# A Nanobody on the Phenylalanine Surface of a Thioredoxin

The surface covered by this binder is a mixed one. Two phenylalanines, one on a loop and one on a helix, give it greasy, aromatic ground. Around them lie serines, a lysine, an arginine, an aspartate and a glutamine, which offer charge and hydrogen bonds. The target is thioredoxin from Prevotella sp. P3-122, a member of a family of small redox proteins, and the binder is a nanobody. Every structure and every ranking here was computed; none was measured in a laboratory.

Target, thioredoxin: MALVMQAQRVEVRYFHGKQRCITCRSIEKCAKEVLDESFASWQKNKKIGMKVIDFSTEQGKPVAADHKVSFSSLFIVKIDKNGKETRTDLTRQGFQYAKRNPAEFKKIVKEEITKALK

Binder, starting nanobody: QVQLVESGGGLVQAGGSLRLSCAASGATDKVLFMTWFRQAPGKEREFVAAVNLYADITTYLPSVKGRFTISRDNAKNTVYLQMSSLKPEDTAVYYCGGITTSLTLKASAYDYWGQGTQVTVSS

Backbone model:
Amino acid sequence: MALVMQAQRVEVRYFHGKQRCITCRSIEKCAKEVLDESFASWQKNKKIGMKVIDFSTEQGKPVAADHKVSFSSLFIVKIDKNGKETRTDLTRQGFQYAKRNPAEFKKIVKEEITKALK
Amino acid sequence: QVQLVESGGGLVQAGGSLRLSCAASGATDKVLFMTWFRQAPGKEREFVAAVNLYADITTYLPSVKGRFTISRDNAKNTVYLQMSSLKPEDTAVYYCGGITTSLTLKASAYDYWGQGTQVTVSS
């Protein structure tokens, strides 16, 4: 029986709680749009996916704790063939740009996903 | 780099009020949250309150909620902690902290700290 080597993949992780501010929702919207507009084929082949984690739930609390977050956050996560994660935190850039200049935030998200795929 | 300077501490009677200030300077655009922690003698730094610098989002320690209000003045790069109905157990050194990534309640994760300001509440 041959060992199955997992291919590397990218996961966009958006964390939120009960408080859903306009900027928080804009961050999530921008991330989804980048995936749909620029990475549709990668989503179809499951090399890129998005997870939305509600850390106010019992299911979401441990995931949020592992990322050391207690507040709306966005990460680009590269997962290598051994399951090792490299996490890039884009939360600050989301609050800076997602509402006021969504084109700039989407550019940043696209660039970081592209870097993670290399 | 970011520099944080606290002010406004002092001695006050129980039931009284104080307003703490934290003035930020330097590369402040990379700070996402400004926070207040406090440290009583012989205890670890305890999270008190945080404000997001880009959205109207605040978080409080449950025991101070309703008595303390965190706010910000964007034009002055300053964050305030308005403390009301003060109790002797609020006695501590209050520290302003800044974090460039997602908010955490663990003091060890903070990138920037002020030197602290003493608040003493007499009974």
């Amino acid at each position: 029986m041959a060992l199955v080597m997992q291919a590397q993949r990218v996961e966009v992780r958006y964390f939120h709680g009960k408080q859903r501010c306009i900027t928080c929702r804009s961050i999530e919207k921008c991330a989804k749009e980048v995936l749909d507009e620029s990475f549709a084929s990668w989503q179809k082949n499951k090399k890129i996916g998005m997870k939305v984690i509600d850390f106010s739930t019992e299911q979401g609390k441990p995931v949020a704790a592992d990322h050391k977050v207690s507040f709306s956050s966005l990460f680009i996560v590269k997962i290598d063939k051994n399951g090792k994660e490299t996490r890039t935190d884009l939360t600050r850039q989301g609050f800076q740009y997602a509402k006021r200049n969504p084109a700039e935030f989407k550019k940043i998200v696209k660039e970081e996903i592209t870097k993670a795929l290399k | 780099q970011v520099q944080l300077v606290e002010s406004g501490g002092g001695l006050v009677q129980a039931g009284g009020s104080l307003r703490l200030s934290c003035a930020a300077s330097g590369a402040t655009d990379k700070v996402l949250f400004m926070t207040w922690f406090r440290q009583a003698p012989g205890k670890e730094r305890e999270f008190v309150a945080a404000v997001n610098l880009y959205a109207d989002i605040t978080t409080y320690l449950p025991s101070v909620k309703g008595r303390f209000t965190i706010s910000r003045d964007n034009a002055k790069n300053t964050v305030y902690l308005q403390m009301s109905s003060l109790k002797p157990e609020d006695t501590a050194v209050y520290y302003c902290g800044g974090i460039t990534t997602s908010l955490t309640l663990k003091a060890s994760a903070y990138d920037y700290w002020g030197q602290g300001t003493q608040v003493t509440v007499s009974s």

Numbering is sequential along each chain. On the target, Phe71 sits in the loop running from Lys68 to Ser72, and Phe95 shares a helix with Thr91, Arg92 and Gln96. The binder's CDR1 and CDR2 lay mostly over the helix and the two phenylalanines, while CDR3 ran along the loop. Each round mutated the template, meaning the best-ranked design so far.

## 1. Serine 102 to proline

Ser102, in CDR3, rested on the target's Val69. Its side chain hydrogen-bonded to Ser73, Asp89 and Thr91, and its backbone to Asp89. The mutation was predicted to be harmful, and the template stayed as it was. The model could not place Pro102 reliably. Proline has no hydroxyl, so the loss of serine's hydrogen bonds is a likely reason.

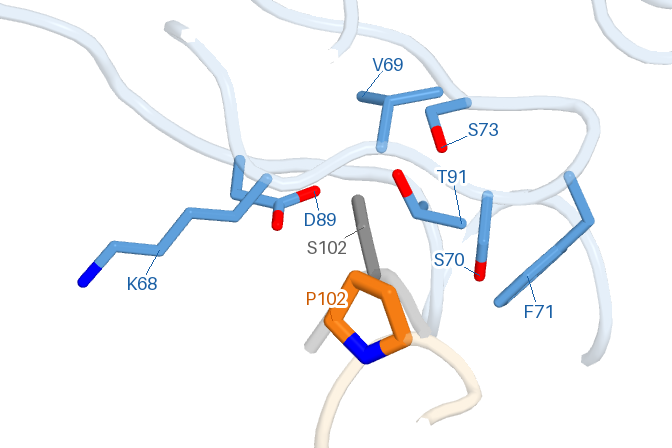
Serine 102 (gray) to proline (orange), with target residues (blue) including Val69, Ser73, Asp89 and Thr91. Only one of the repeated predictions is pictured each time, with dashes for its possible hydrogen bonds; only those that persist from model to model count as bonds in the text.

## 2. Tyrosine 54 to phenylalanine, leucine 103 to phenylalanine

In CDR2, Tyr54 lay against the target's Phe95 and Gln96 and hydrogen-bonded to Gln96. In CDR3, Leu103 touched Phe71 and paired backbone to backbone with Ser70. Together the mutations ranked worse, and the template was kept. Neither new side chain had a trustworthy position. Removing tyrosine's hydroxyl may have cost the bond to Gln96, but the two changes cannot be separated.

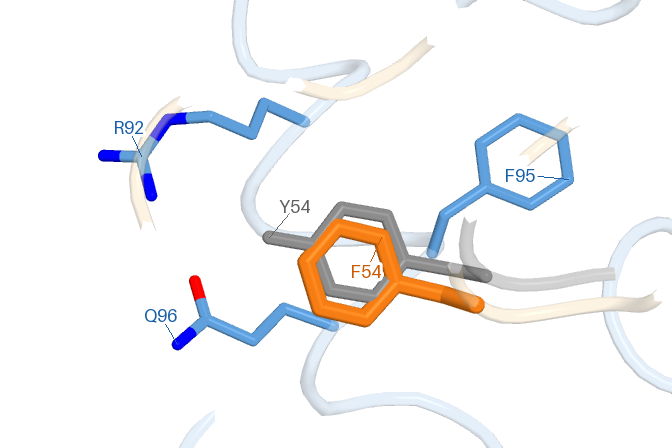
Tyrosine 54 to phenylalanine, near the target's Arg92, Phe95 and Gln96.

## 3. Phenylalanine 33 to asparagine, tyrosine 54 to serine, leucine 103 to asparagine

Phe33, in CDR1, packed against the target's Phe71. Tyr54 and Leu103 held the contacts just described. This triple mutant was predicted to bind worse and was set aside. None of the three replacements could be located with confidence. A plausible reason is that small polar side chains cover phenylalanine less well than the larger, greasier ones they replaced.

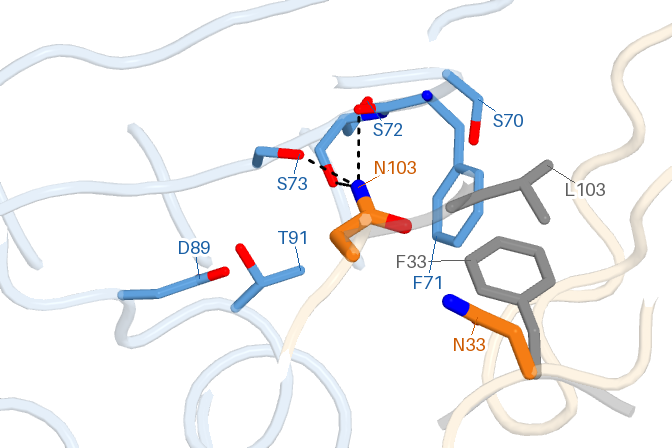
Leucine 103 to asparagine and phenylalanine 33 to asparagine, with target residues including Ser70 and Phe71.

## 4. Phenylalanine 33 to leucine, tyrosine 54 to asparagine

Here Phe33 again started from its contact with Phe71, and Tyr54 from its place on Phe95 and Gln96. The result was a predicted loss, so neither mutation was carried forward. The modelled positions of both new residues were uncertain. Asparagine lacks tyrosine's aromatic ring, which may have weakened the cover over Phe95.

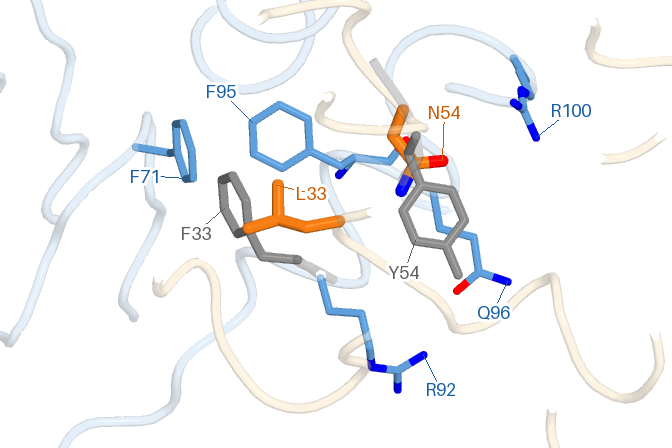
Tyrosine 54 to asparagine and phenylalanine 33 to leucine, with target residues including Phe71, Phe95 and Gln96.

## 5. Phenylalanine 33 to methionine, serine 102 to glycine

This round paired the CDR1 residue facing Phe71 with the CDR3 serine bonded to Ser73, Asp89 and Thr91. The pair ranked worse than the template, which remained in place. No dependable contacts could be read for either new residue. Glycine has no side chain to replace serine's hydrogen bonds, a probable factor, though methionine's share is unknown.

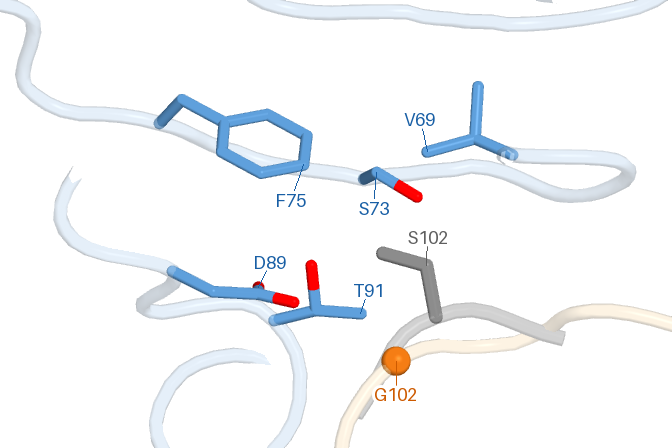
Serine 102 to glycine, near the target's Val69, Ser73, Asp89 and Thr91.

## 6. Asparagine 52 to valine, tyrosine 54 to histidine, aspartate 56 to serine

All three positions are in CDR2. Asn52 touched the target's Phe95, Tyr54 covered Phe95 and bonded to Gln96, and Asp56 had no lasting contact. The combination was predicted to be harmful and was dropped. The model left the new residues without a reliable placement. Histidine keeps a ring, but a smaller one without the hydroxyl, which may have mattered.

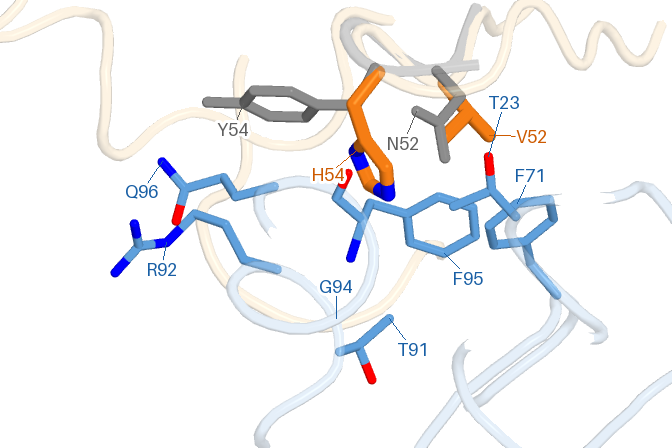
Asparagine 52 to valine and tyrosine 54 to histidine, laid onto the earlier design's pose, with target residues including Phe95 and Gln96.

## 7. Phenylalanine 33 to serine

This mutation came alone, and it gave up an aromatic side chain resting on the target's Phe71. It brought a predicted gain, and Ser33 was carried into the new template. The serine made no lasting contact with the target, so the contacts do not explain the improvement.

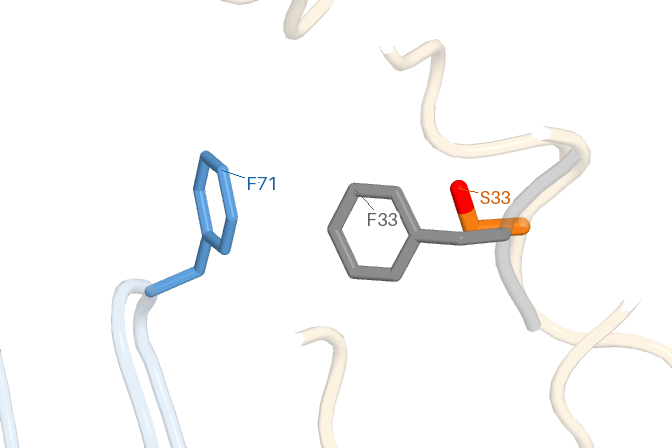
Phenylalanine 33 to serine, beside the target's Phe71.

## 8. Asparagine 52 to phenylalanine, serine 102 to alanine, threonine 104 to arginine

Asn52 lay on Phe95, and Ser102 kept its hydrogen bonds to Ser73, Asp89 and Thr91. Thr104, in CDR3, only grazed the target's Lys68 and Ser70. The triple mutant ranked far worse, and the template held. None of the new side chains was placed with confidence. Arginine would bring a second positive charge close to Lys68, one possible cause among three changes.

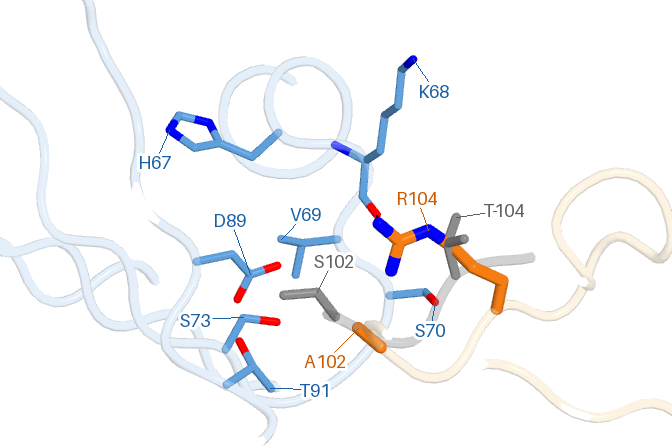
Serine 102 to alanine and threonine 104 to arginine, with target residues including Lys68, Ser70, Ser73 and Asp89.

## 9. Aspartate 29 to leucine, leucine 103 to tryptophan, leucine 105 to aspartate

Asp29, in CDR1, used its backbone to hydrogen-bond to the target's Gln96. Leu103 touched Phe71 and paired with the backbone of Ser70, while Leu105 made only slight contact with Ser70. The outcome was a large predicted gain, and all three mutations joined the template.

Trp103 rested on Ser70 and Phe71 and kept a backbone hydrogen bond to Ser70. Leu29 bonded through its backbone to Arg92 and Gln96, while Asp105 had no steady contact. Leu32 and Asn52 now reached Phe71 too, though Ser102 lost its bonds to Ser73 and Asp89. Tryptophan's broad aromatic surface probably suits Phe71, but no single mutation can be credited.

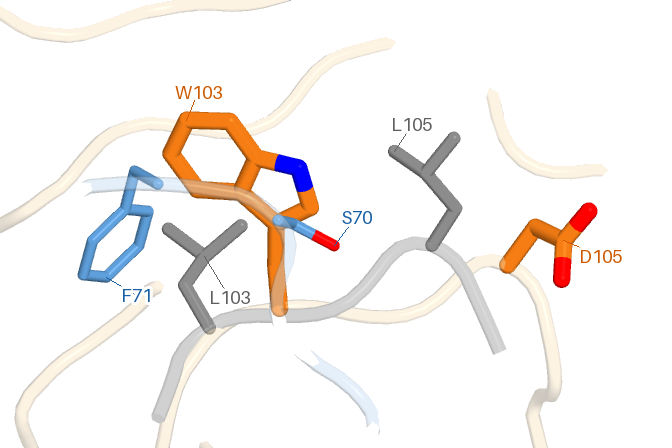
Leucine 103 to tryptophan and leucine 105 to aspartate, near the target's Ser70 and Phe71.

## 10. Tyrosine 54 to glutamine, isoleucine 57 to tryptophan, serine 102 to alanine

Tyr54 still covered Phe95 and Gln96. Ile57, in CDR2, touched both Phe71 and Phe95. Ser102 lay on Phe71, its side chain bonded to the backbone of Ser70 and Phe71. Changing all three gave a large predicted loss, and none was kept. Their new positions could not be modelled reliably. Tryptophan is much bulkier than isoleucine and may not fit between the two phenylalanines.

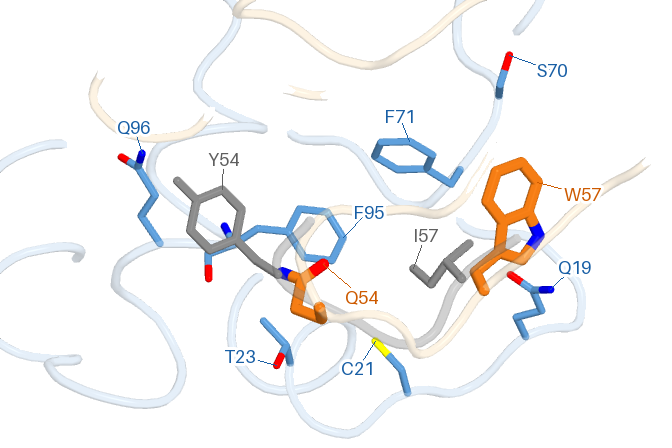
Isoleucine 57 to tryptophan and tyrosine 54 to glutamine, laid onto the earlier design's pose, with target residues including Phe71, Phe95 and Gln96.

## 11. Serine 33 to phenylalanine, isoleucine 57 to valine

Ser33 barely met the target's Phe71, whereas Ile57 bridged Phe71 and Phe95. The double mutant was predicted to bind far worse, so the template did not change. Phe33 did settle on Phe71, and Val57 touched Cys21 and Phe71 but no longer Phe95. Leu32 and Asn52 also lost Phe71. Valine's shorter side chain may explain the missing contact with Phe95.

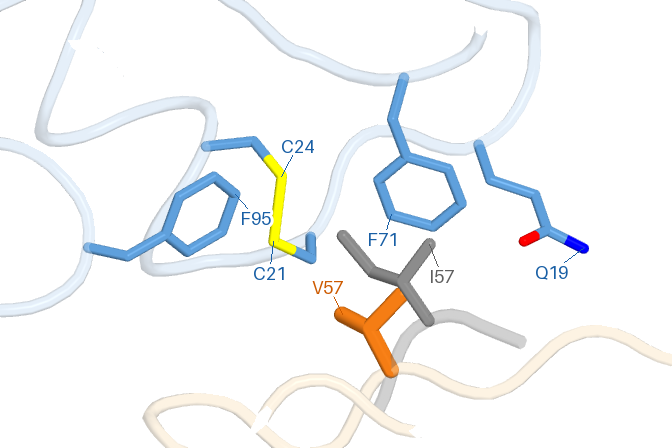
Isoleucine 57 to valine, with target residues including Cys21, Phe71 and Phe95.

## 12. Isoleucine 57 to valine

The same CDR2 mutation was now tried alone, again starting from an isoleucine in contact with Phe71 and Phe95. It ranked worse, and Ile57 was retained. Val57 held on to Phe71 but lost Phe95. With nothing else mutated, the smaller side chain is the likeliest reason.

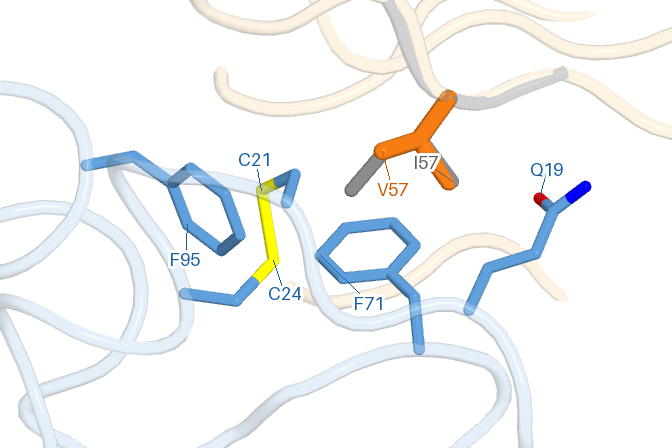
Isoleucine 57 to valine as a single mutation, with target residues including Cys21, Phe71 and Phe95.

## 13. Asparagine 52 to aspartate, tyrosine 54 to lysine, serine 102 to tyrosine

Asn52 lay on Phe71 and Phe95, Tyr54 on Phe95 and Gln96, and Ser102 on Phe71 with bonds to the loop backbone. The trio was predicted to be very harmful and was discarded. The new residues had no settled positions in the model. Aspartate and lysine would set charges against greasy phenylalanine, a possible cause that cannot be isolated here.

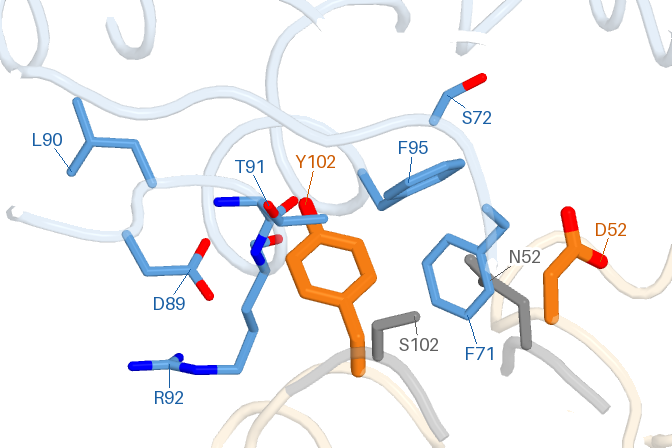
Serine 102 to tyrosine and asparagine 52 to aspartate, laid onto the earlier design's pose, with target residues including Phe71, Asp89 and Phe95.

## 14. Serine 33 to phenylalanine, threonine 104 to tyrosine

Ser33 had only a faint contact with Phe71, and Thr104 had no steady one. Together these mutations ranked better, and both entered the template. Phe33 packed on Phe71, and Tyr104 covered Ser70 and Phe71. Ser102 gained a backbone pairing with Ser70 and a bond to Ser73, while Leu29 lost its backbone bonds to Arg92 and Gln96. The added aromatic cover over Phe71 is a reasonable explanation, with credit shared.

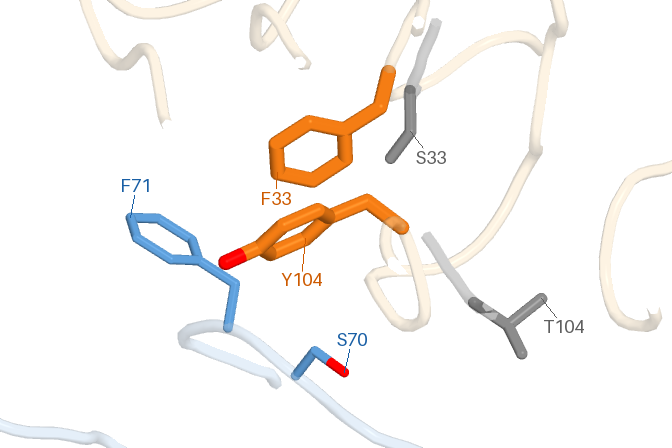
Threonine 104 to tyrosine and serine 33 to phenylalanine, around the target's Ser70 and Phe71.

## 15. Tryptophan 103 to alanine, aspartate 105 to leucine

Trp103 now lay along the target's Lys68, and Asp105 hydrogen-bonded to Ser70. Replacing both brought a large predicted loss, and the template was unchanged. Ala103 still touched Lys68 and Leu105 rested on Ser70, but Ser102 lost its bond to the backbone of Phe71. Alanine offers far less surface than tryptophan, and leucine cannot replace aspartate's hydrogen bond; either may be responsible.

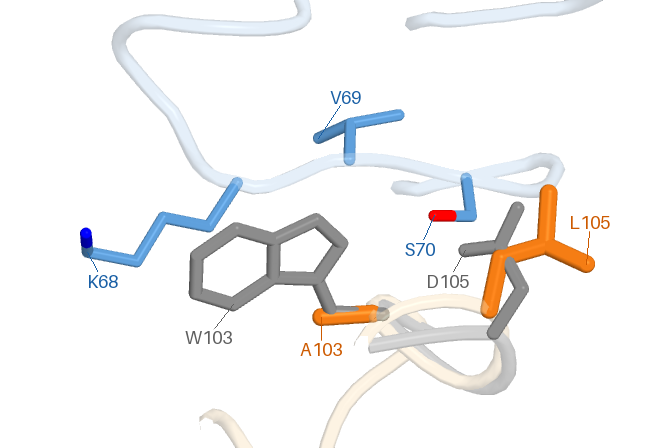
Tryptophan 103 to alanine and aspartate 105 to leucine, near the target's Lys68, Val69 and Ser70.

## 16. Leucine 32 to proline

Leu32, in CDR1, packed on the target's Arg92 and Phe95. This single mutation was predicted to bind far worse, and leucine stayed. Pro32 kept Phe95 but lost Arg92, and the neighboring Ala55 lost Phe95. Proline's rigid backbone may have disturbed the loop, though the contacts alone hardly account for so large a drop.

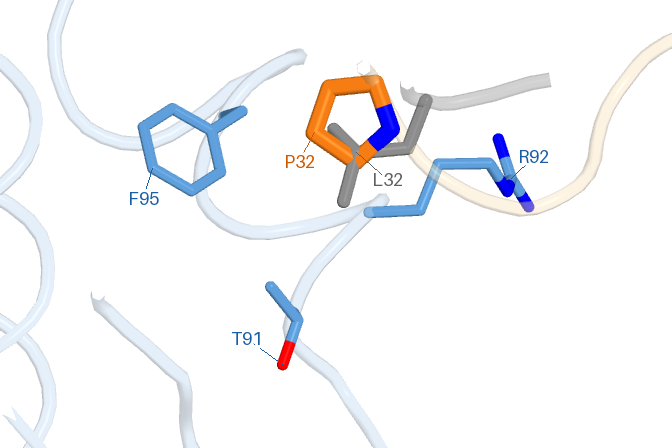
Leucine 32 to proline, near the target's Thr91, Arg92 and Phe95.

## The best design and what this target wants

The best design overall was the template from round 14, which ranked far better than the start. It differs by leucine 29, tryptophan 103, tyrosine 104 and aspartate 105; position 33 is phenylalanine again, as it was at the outset.

Final design: QVQLVESGGGLVQAGGSLRLSCAASGATLKVLFMTWFRQAPGKEREFVAAVNLYADITTYLPSVKGRFTISRDNAKNTVYLQMSSLKPEDTAVYYCGGITTSWYDKASAYDYWGQGTQVTVSS

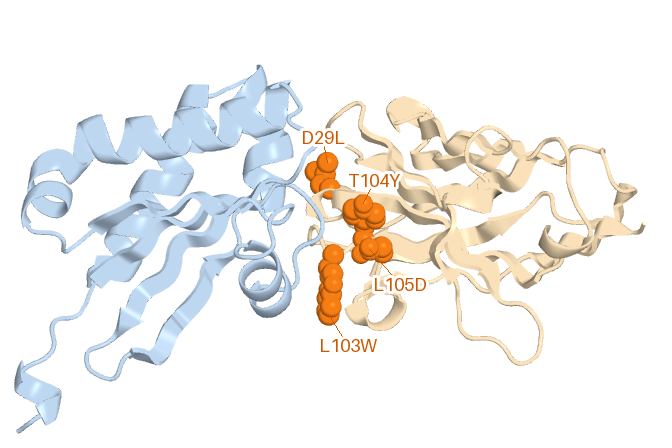
The whole modelled complex, target pale blue and binder pale orange, with the side chains that differ from the start as orange spheres.

The predictions favor a binder that covers Phe71 and Phe95 with well-fitted greasy and aromatic side chains, and meets the loop between them and Lys68 with hydrogen bonds. Over Phe95, leucine at 32 and isoleucine at 57 have the clearest support, because proline and valine each ranked worse when tried alone. Tyrosine at 54 combines a ring with a hydroxyl; every replacement ranked worse, though always alongside other mutations.

Along the loop, position 102 wants serine, small and able to hydrogen-bond. Proline alone was harmful there, and glycine, alanine and tyrosine fared badly in company. Tryptophan at 103, tyrosine at 104 and aspartate at 105 look favorable, but each arrived with partners, so their separate worth is unsettled. The same holds for leucine at 29, which has no steady contact in the final model.

Position 33 depends on its surroundings: serine helped in the starting design, yet phenylalanine was accepted alongside tyrosine 104. The predictions advise against trimming or overfilling position 57, putting proline into the contacting loops at 32 or 102, and, more tentatively, placing charge at 52 or 54.